A nanobody series against the response regulator MprA

The target is the response regulator MprA from Burkholderiaceae.

Target sequence: MHQPLRILVVDDHELGAQAVALAMTFAGYEAQFAFSGEDALRRLASWTPDIAILDVNMPPPNGFQLAATLRGRRDTEGIYLIAHTSMEESEVQNQGVQAGFDAFCRKGAGADPLMAIISDVQAPN

Starting nanobody, numbered sequentially rather than by an antibody scheme: QLQLVESGGGLVQAGGSMRLSCAASRNVRVPSVGWHRQAPGKQRELVAKIGIRSTDYADSVKGRFTISRDNTKNTVYLQMNSLKVEDTAVYYCAAYYISTKKEYWGQGTQVTVSS

Predicted complex (target, then binder):
Amino acid sequence: MHQPLRILVVDDHELGAQAVALAMTFAGYEAQFAFSGEDALRRLASWTPDIAILDVNMPPPNGFQLAATLRGRRDTEGIYLIAHTSMEESEVQNQGVQAGFDAFCRKGAGADPLMAIISDVQAPN
Amino acid sequence: QLQLVESGGGLVQAGGSMRLSCAASRNVRVPSVGWHRQAPGKQRELVAKIGIRSTDYADSVKGRFTISRDNTKNTVYLQMNSLKVEDTAVYYCAAYYISTKKEYWGQGTQVTVSS
Repeated sequence: MHQPLRILVVDDHELGAQAVALAMTFAGYEAQFAFSGEDALRRLASWTPDIAILDVNMPPPNGFQLAATLRGRRDTEGIYLIAHTSMEESEVQNQGVQAGFDAFCRKGAGADPLMAIISDVQAPN
Repeated sequence: QLQLVESGGGLVQAGGSMRLSCAASRNVRVPSVGWHRQAPGKQRELVAKIGIRSTDYADSVKGRFTISRDNTKNTVYLQMNSLKVEDTAVYYCAAYYISTKKEYWGQGTQVTVSS
């Protein structure tokens, strides 16, 4: 049995971040949350996620800035980055790819769309 | 559209080694990749797969084959050692997206192991 995937949820909407992290925990993942880009960077000093789910609309550093920072560091460049936003994918896709996001997920349909994307990164049977 | 291109196949003597590559056409990382093979007259079978933190292998290749990836080049490799005649097949790489229910397959590369 492999260790559970580690998931970090970063969103300045605190109840939203907590709800997503709780859903990930119930699904069997090891989940943590952070309420800002600065808080996320502090957590990364002692705990490296496999996947980070980043709200792009946050006070600086916003999700795009955070993604670019993570890609610029050897210890975090390999994290699978999911952009989590209420914006349309077409509005953010080019900026998201340039910042280093691997996937996009629109907010508003609960945790199920995120679960589907996370399933893509596991090696299914 | 995602395109996968295999390379590295050819003729090799039994006991030899060969490395296959699977290159993806996009700038973004492909989340999981499997290598499959199809020998003449047989069904296609999964050989190895790699996700973000995991690898898995068919019993027939464990200890001899190693799957790996280079995320900076968006490329997945299959290192094949101690090759046997029964490893002769067309090898395909594939990417699976459960989120969109889409599969992407390469065109395949022939590996021929001679005695």

All structures and outcomes described here are computed predictions, and none has been measured in an experiment.

The first candidate carries V28T/I98V, in CDR1 and CDR3 respectively, and is a better predicted binder than the starting design. At position 28, valine rests against target V97, whereas the similarly sized but more polar threonine lies against target D102. At position 98, the shorter valine keeps the contact with target S119 and the backbone hydrogen bond to target D120, although in this model it no longer reaches target P124. Since the substitutions arrive together, neither can be credited alone. Both are carried forward, and this candidate becomes the parent, the running best on which the next is built.

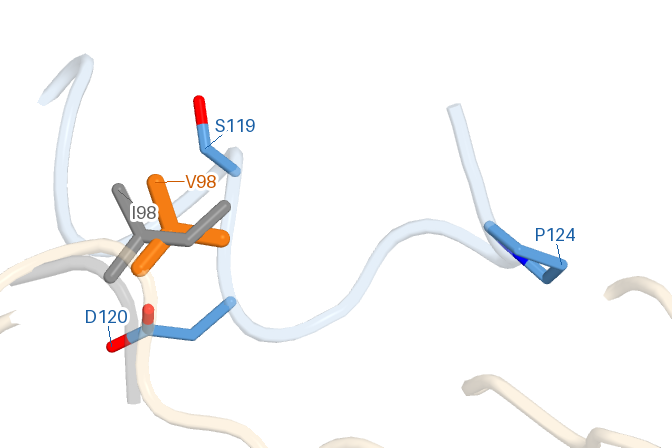
I98V beside target S119, D120 and P124, with the old side chain in gray, the new one in orange and the target residues in blue. These views use one predicted model apiece and draw its polar contacts as dashes; the description keeps to bonds found in a majority of the models.

With I52L, in CDR2, predicted affinity rises sharply. Both isomers sit against target D50, I51, Y80 and V121, and both form a main-chain hydrogen bond with the backbone of V121. The visible gain lies nearby, where binder K49 acquires a hydrogen bond to target N125. Leucine branches one carbon farther from the backbone than isoleucine, so it may fit this largely hydrophobic patch in a way that lets CDR2 settle better, though its unchanged partners cannot establish that. L52 joins the parent.

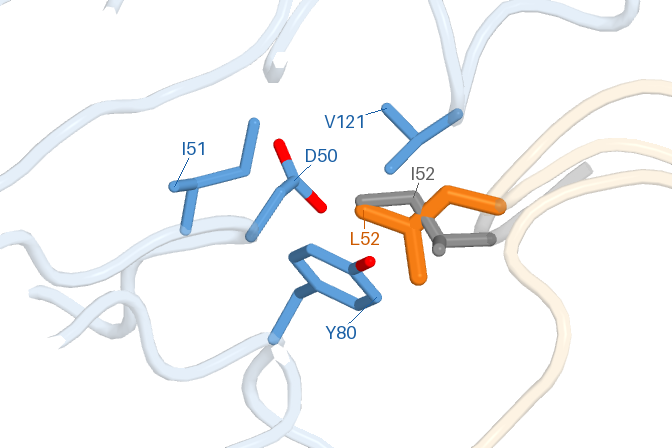
I52L among target D50, I51, Y80 and V121.

S32N/V98Q alters CDR1 and CDR3 together and gives a much poorer predicted binder. Asparagine keeps the serine's hydrogen bond to the backbone of target D120 and adds one to that of Q122, but its packing shifts from target A123 to P124. Glutamine loses the contacts that valine makes in this parent with target S119 and P124. Binder K49 also lets go of target A123 and N125. This pair alone cannot show how the cost is divided, and the parent stays as it is.

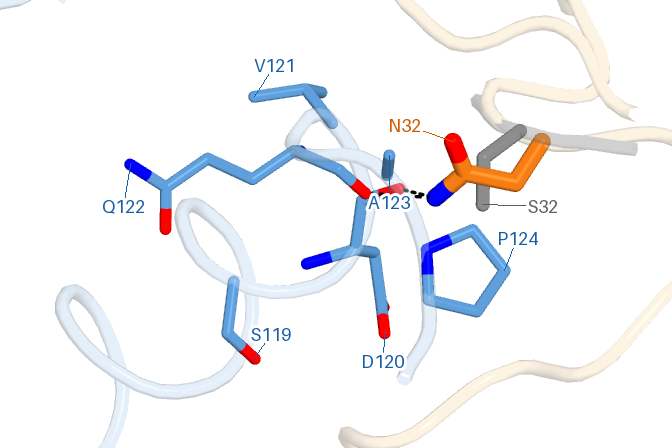
S32N beside the target stretch from S119 to P124.

When V98Q is made alone, predicted binding is weaker than the parent's. The backbone hydrogen bond to target D120 survives, as does the contact with S119, but the contact with P124 is lost. Binder K49 trades its hydrogen bonds to target A123 and N125 for one to the P124 backbone. A compact nonpolar side chain probably suits the target's proline ring better than a flexible amide does.

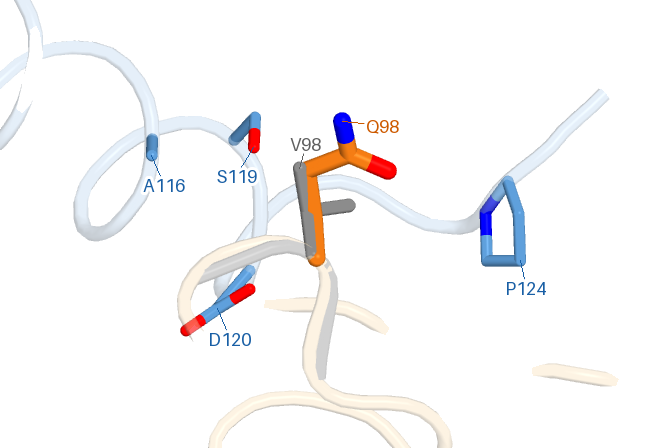
V98Q with target A116, S119, D120 and P124.

S32N by itself makes predicted affinity fall steeply, so it needs no help from V98Q to do serious damage. Asparagine again bonds to the backbones of target D120 and Q122 and leans on P124 in place of A123. Around it, binder P31 loses target Y80 and binder K49 loses target A123. The larger side chain seems to displace its neighbors, at a cost that an added hydrogen bond does not repay. Neither single substitution is kept.

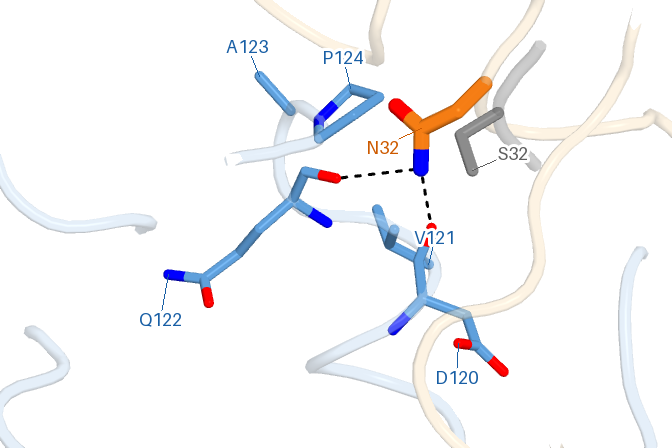
S32N with target D120, Q122, A123 and P124.

The CDR2 candidate R53S is expected to be a weaker binder than the parent. Arginine forms a salt bridge with target D50, donates a hydrogen bond to the backbone of target Q3 and lies along target L5 and D50. Serine only grazes the latter pair. It has neither the reach nor the charge to replace those interactions, which probably explains the loss, and R53 stays.

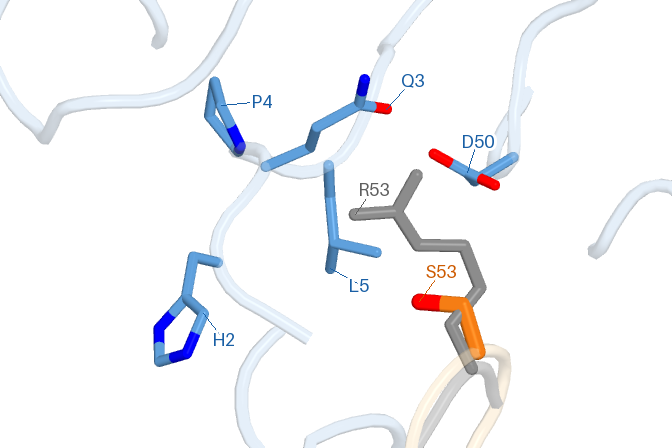
R53S near target Q3, P4, L5 and D50.

Y97H, in CDR3, is far inferior by the score. The parent's tyrosine rests against target D120, while the histidine candidate cannot be placed on the target with confidence. The smaller, more polar ring may offer too little packing surface, but there are no dependable new contacts against which to check that idea. Tyrosine is retained.

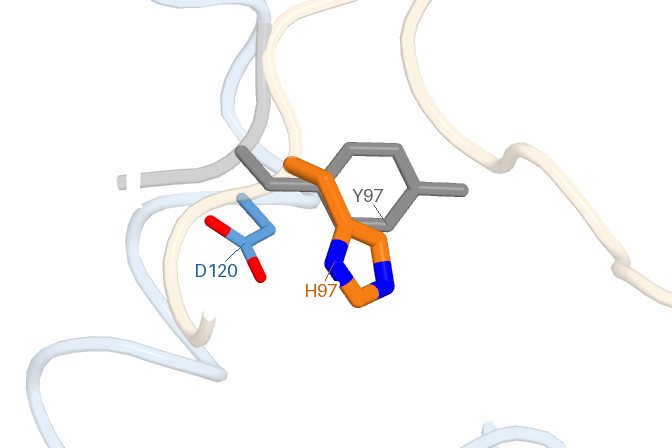
Y97H laid onto the parent's pose, beside target D120.

With R53M, predicted binding is much weaker. Methionine preserves the packing against target L5 and D50 but supplies neither the salt bridge nor the hydrogen bond to target Q3. Binder S32 also loses contact with target A123, and binder K49 loses its hydrogen bonds to target A123 and N125. Taken with serine, this suggests that filling the space is insufficient and that arginine's charged, hydrogen-bonding tip matters. The parent is unchanged.

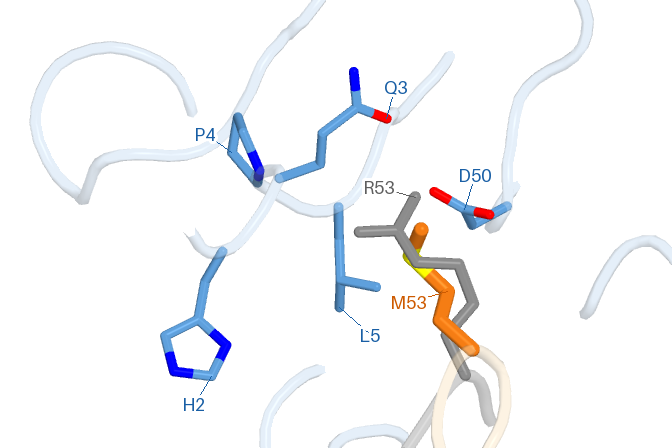
R53M near target Q3, P4, L5 and D50.

With Y96R, in CDR3, predicted affinity rises. Tyrosine lies against target P124, whereas arginine reaches target N125, packing against it and forming a hydrogen bond to its backbone. A long, flexible donor plausibly suits the exposed oxygen atoms at this end of the modelled target chain. R96 is carried forward into a parent that already holds T28, L52 and V98.

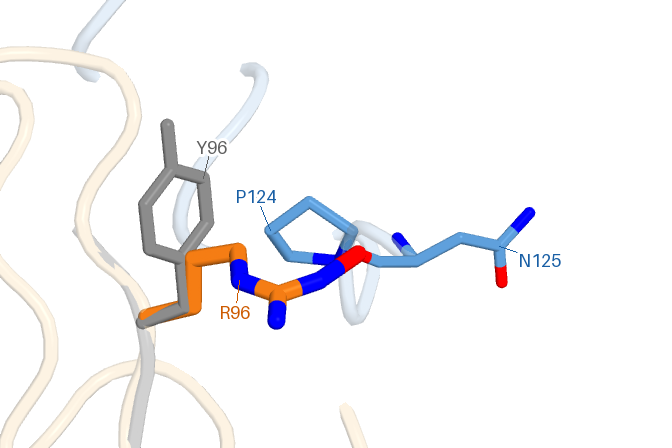
Y96R beside target P124 and N125.

L52I restores the starting residue in this new parent, and the candidate is a much poorer predicted binder. Position 52 still touches target D50, I51, Y80 and V121 and keeps its main-chain hydrogen bond. The losses are elsewhere: binder S32 leaves target A123, and binder K49 no longer bonds to target A123 or N125. The exchange thus favors leucine in both directions, supporting the inference that side-chain shape here influences how neighboring residues meet the target's C-terminal tail. Leucine stays.

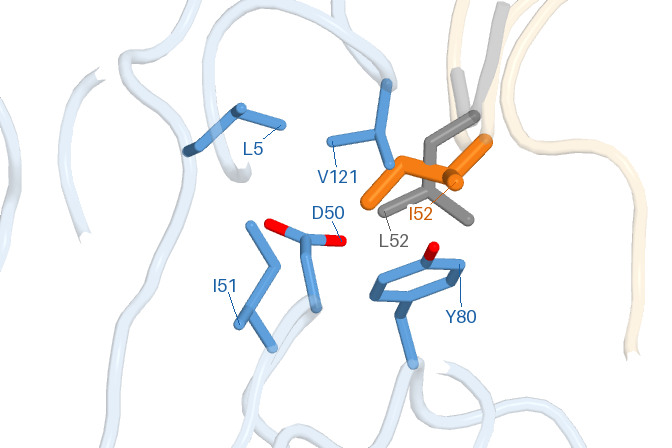
L52I among target L5, D50, I51, Y80 and V121.

S32N, now made alongside R96, is expected to give a far weaker binder. Serine's hydrogen bond to the target D120 backbone and its packing against A123 give way to glancing contacts with target D120, Q122, A123 and P124. Binder T28, K49 and R96 lose their packing against target V97, A123 and N125, respectively. In both backgrounds, the site appears to have too little room for asparagine, and serine is kept.

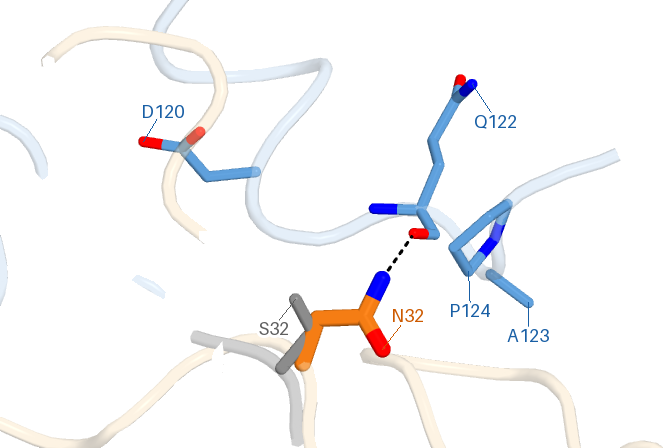
S32N beside target D120, Q122, A123 and P124.

On the same parent, V98Q lowers predicted affinity greatly. Valine here touches target A116, S119 and P124, and glutamine gives up all of this packing, keeping only the backbone hydrogen bond to target D120. The penalty is larger than it was before R96 was introduced, perhaps because there is more packing to lose. V98 remains.

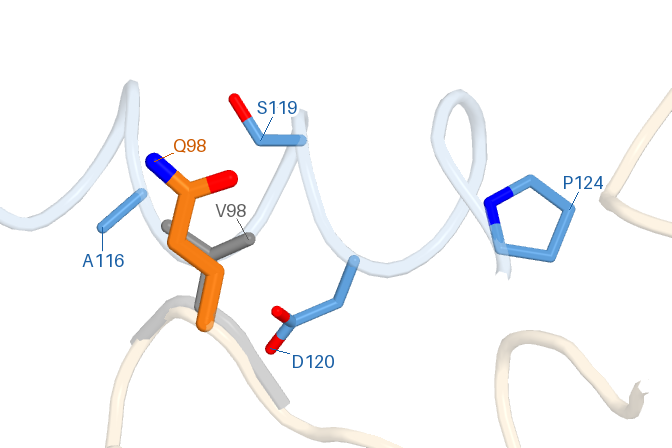
V98Q beside target A116, S119, D120 and P124.

The CDR1 substitution P31G leaves predicted binding much weaker. Proline nestles against target Y80, D120 and V121, sharing Y80 and V121 with binder L52. No reliable binding arrangement emerges for the glycine candidate. Glycine removes the nonpolar ring and frees a backbone that proline restrains, and either change could contribute. It is not adopted.

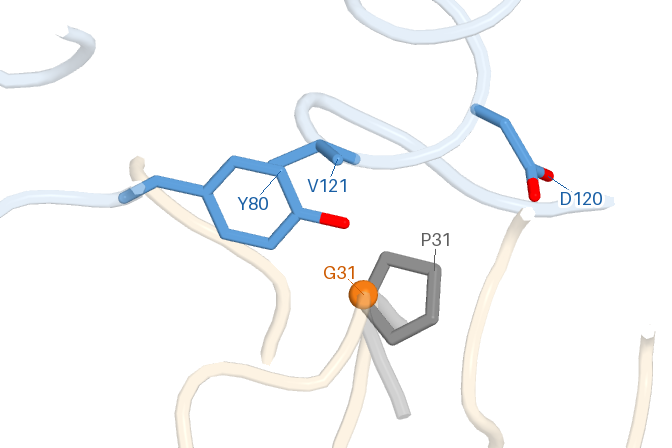
P31G with target Y80, D120 and V121.

P31A puts a methyl group at the same position and is far inferior to the parent by the score. Its placement on the target is also uncertain. Alanine is less flexible than glycine and offers a little nonpolar surface, yet it does not stand in for proline. The two results suggest a need for the ring itself, for its fit against target Y80 and V121, its hold on the loop, or both.

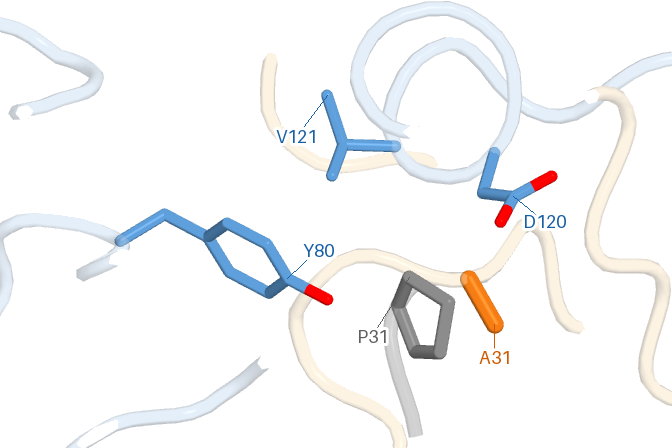
P31A laid onto the parent's pose, with target Y80, D120 and V121.

For G51P, in CDR2, predicted affinity falls a long way. Glycine only brushes target V121 and A123. Proline gains a contact with target Q122, but binder S32 loses its hold on target D120 and A123, and binder K49 loses its hydrogen bond to target N125. A residue with little direct contact can still matter: glycine probably provides clearance, or a backbone conformation next to binder L52, that proline cannot. The parent keeps both P31 and G51.

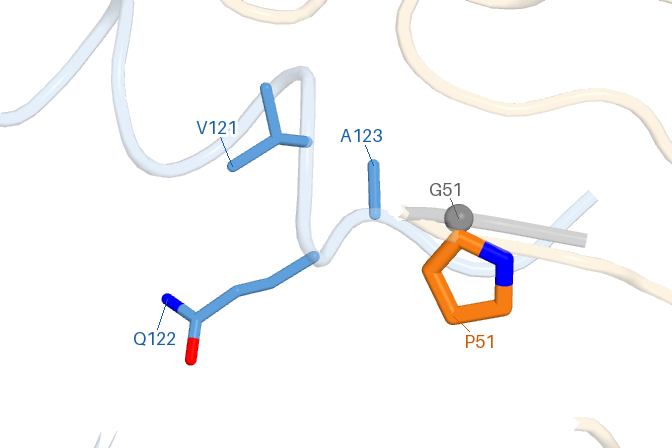
G51P beside target V121, Q122 and A123.

Y97M yields a much poorer predicted binder. Methionine touches target D120 just as tyrosine does, so the local contact does not explain the result. Elsewhere, binder R96 loses its hydrogen bond to target N125, binder V98 leaves target P124, and binder T28 leaves target V97. Considered with the histidine candidate, this suggests that the large tyrosine ring helps position CDR3, and Y97 is retained.

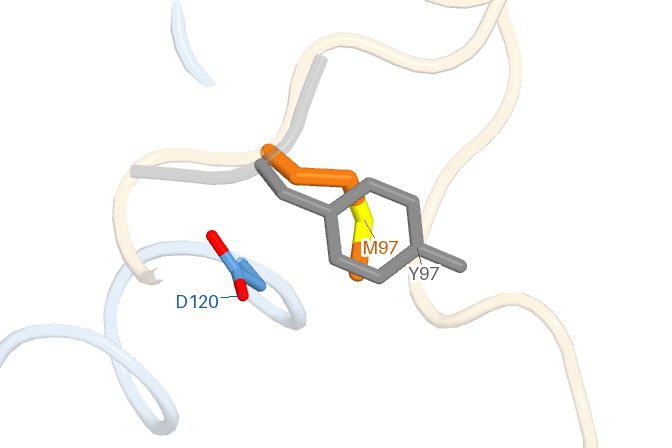
Y97M beside target D120.

The candidate with T28Y, in CDR1, is expected to be a far weaker binder. Threonine in this parent touches both target V97 and D102, while tyrosine keeps only D102, and the hydrogen bond from binder K49 to target N125 disappears. Valine and threonine are both small and branched close to the backbone, and a bulky ring may be unable to sit where they do. T28 stays.

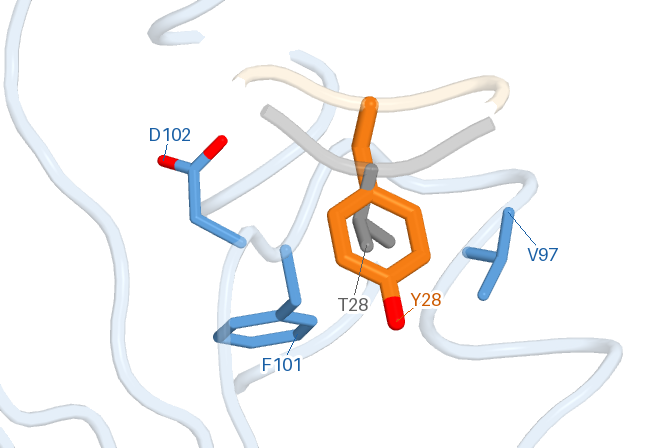
T28Y near target V97, F101 and D102.

With R53W, predicted binding is much weaker, and the model offers no trustworthy placement of the nanobody. Tryptophan cannot reproduce arginine's salt bridge with target D50, and its rigid ring may be hard to accommodate beside target Q3 and L5. Small, flexible and aromatic neutral replacements all fall short here, consistent with a preference for a long, positively charged side chain. Arginine is kept.

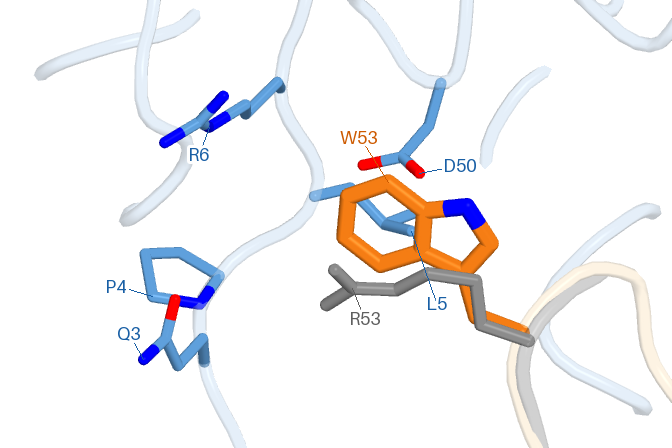
R53W laid onto the parent's pose, near target Q3, L5, R6 and D50.

R29E/L52Y changes CDR1 and CDR2 together, and predicted affinity falls sharply. In the parent, R29 forms a salt bridge with target D102 and hydrogen bonds to the backbones of target G78 and I79, despite the like charge of target R71 nearby. L52 occupies the patch around target I51, Y80 and V121. The candidate's binding geometry is too uncertain to give new contacts. Glutamate could be repelled by target D102, and tyrosine could overfill the leucine site, but the two effects cannot be separated. Neither substitution is carried forward.

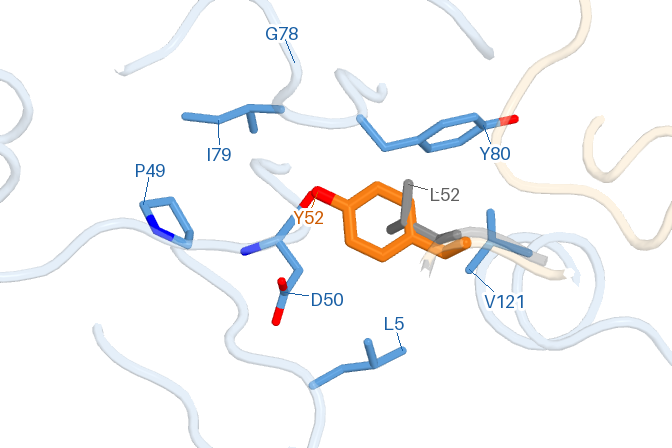
L52Y laid onto the parent's pose, among target L5, D50, I79, Y80 and V121.

The best design of the series is V28T/I52L/Y96R/I98V. It is a far better predicted binder than the starting nanobody, and its interface is modelled with moderate confidence.

Final sequence: QLQLVESGGGLVQAGGSMRLSCAASRNTRVPSVGWHRQAPGKQRELVAKIGLRSTDYADSVKGRFTISRDNTKNTVYLQMNSLKVEDTAVYYCAARYVSTKKEYWGQGTQVTVSS

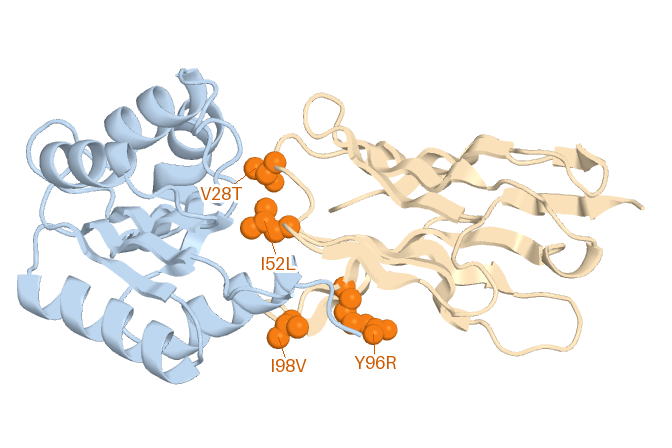
The whole final complex, with the target in pale blue, the binder in pale orange and the side chains that differ from the start as orange spheres.

Against MprA, the predictions favor a binder that covers the patch around target Y80 and V121 with closely fitting nonpolar side chains: proline at position 31 and leucine at 52. Arginines meet the acidic residues on either side, binder R53 pairing with target D50 and binder R29 with target D102, although the contribution of R29 is never isolated. At the edge, a small branched residue such as threonine at binder position 28 suits target V97 and D102.

Target D120 is the other focus, held by hydrogen bonds from binder S32, S99 and the backbone of V98, with binder Y97 lying against it. The predictions favor a small serine at 32, the full tyrosine ring at 97 and a compact nonpolar residue at 98. Along the target's tail, from A123 to N125, they favor long hydrogen-bond donors, supplied by binder K49 and R96.

The changes to avoid, by these predictions, are isoleucine at binder position 52, neutral replacements at 53, removal of the proline ring at 31, histidine or methionine at 97, glutamine at 98, and the added bulk of tyrosine at 28, asparagine at 32 or proline at 51. Several of these keep or even add a local contact while loosening others, so each side chain is best judged by what happens across the whole modelled interface.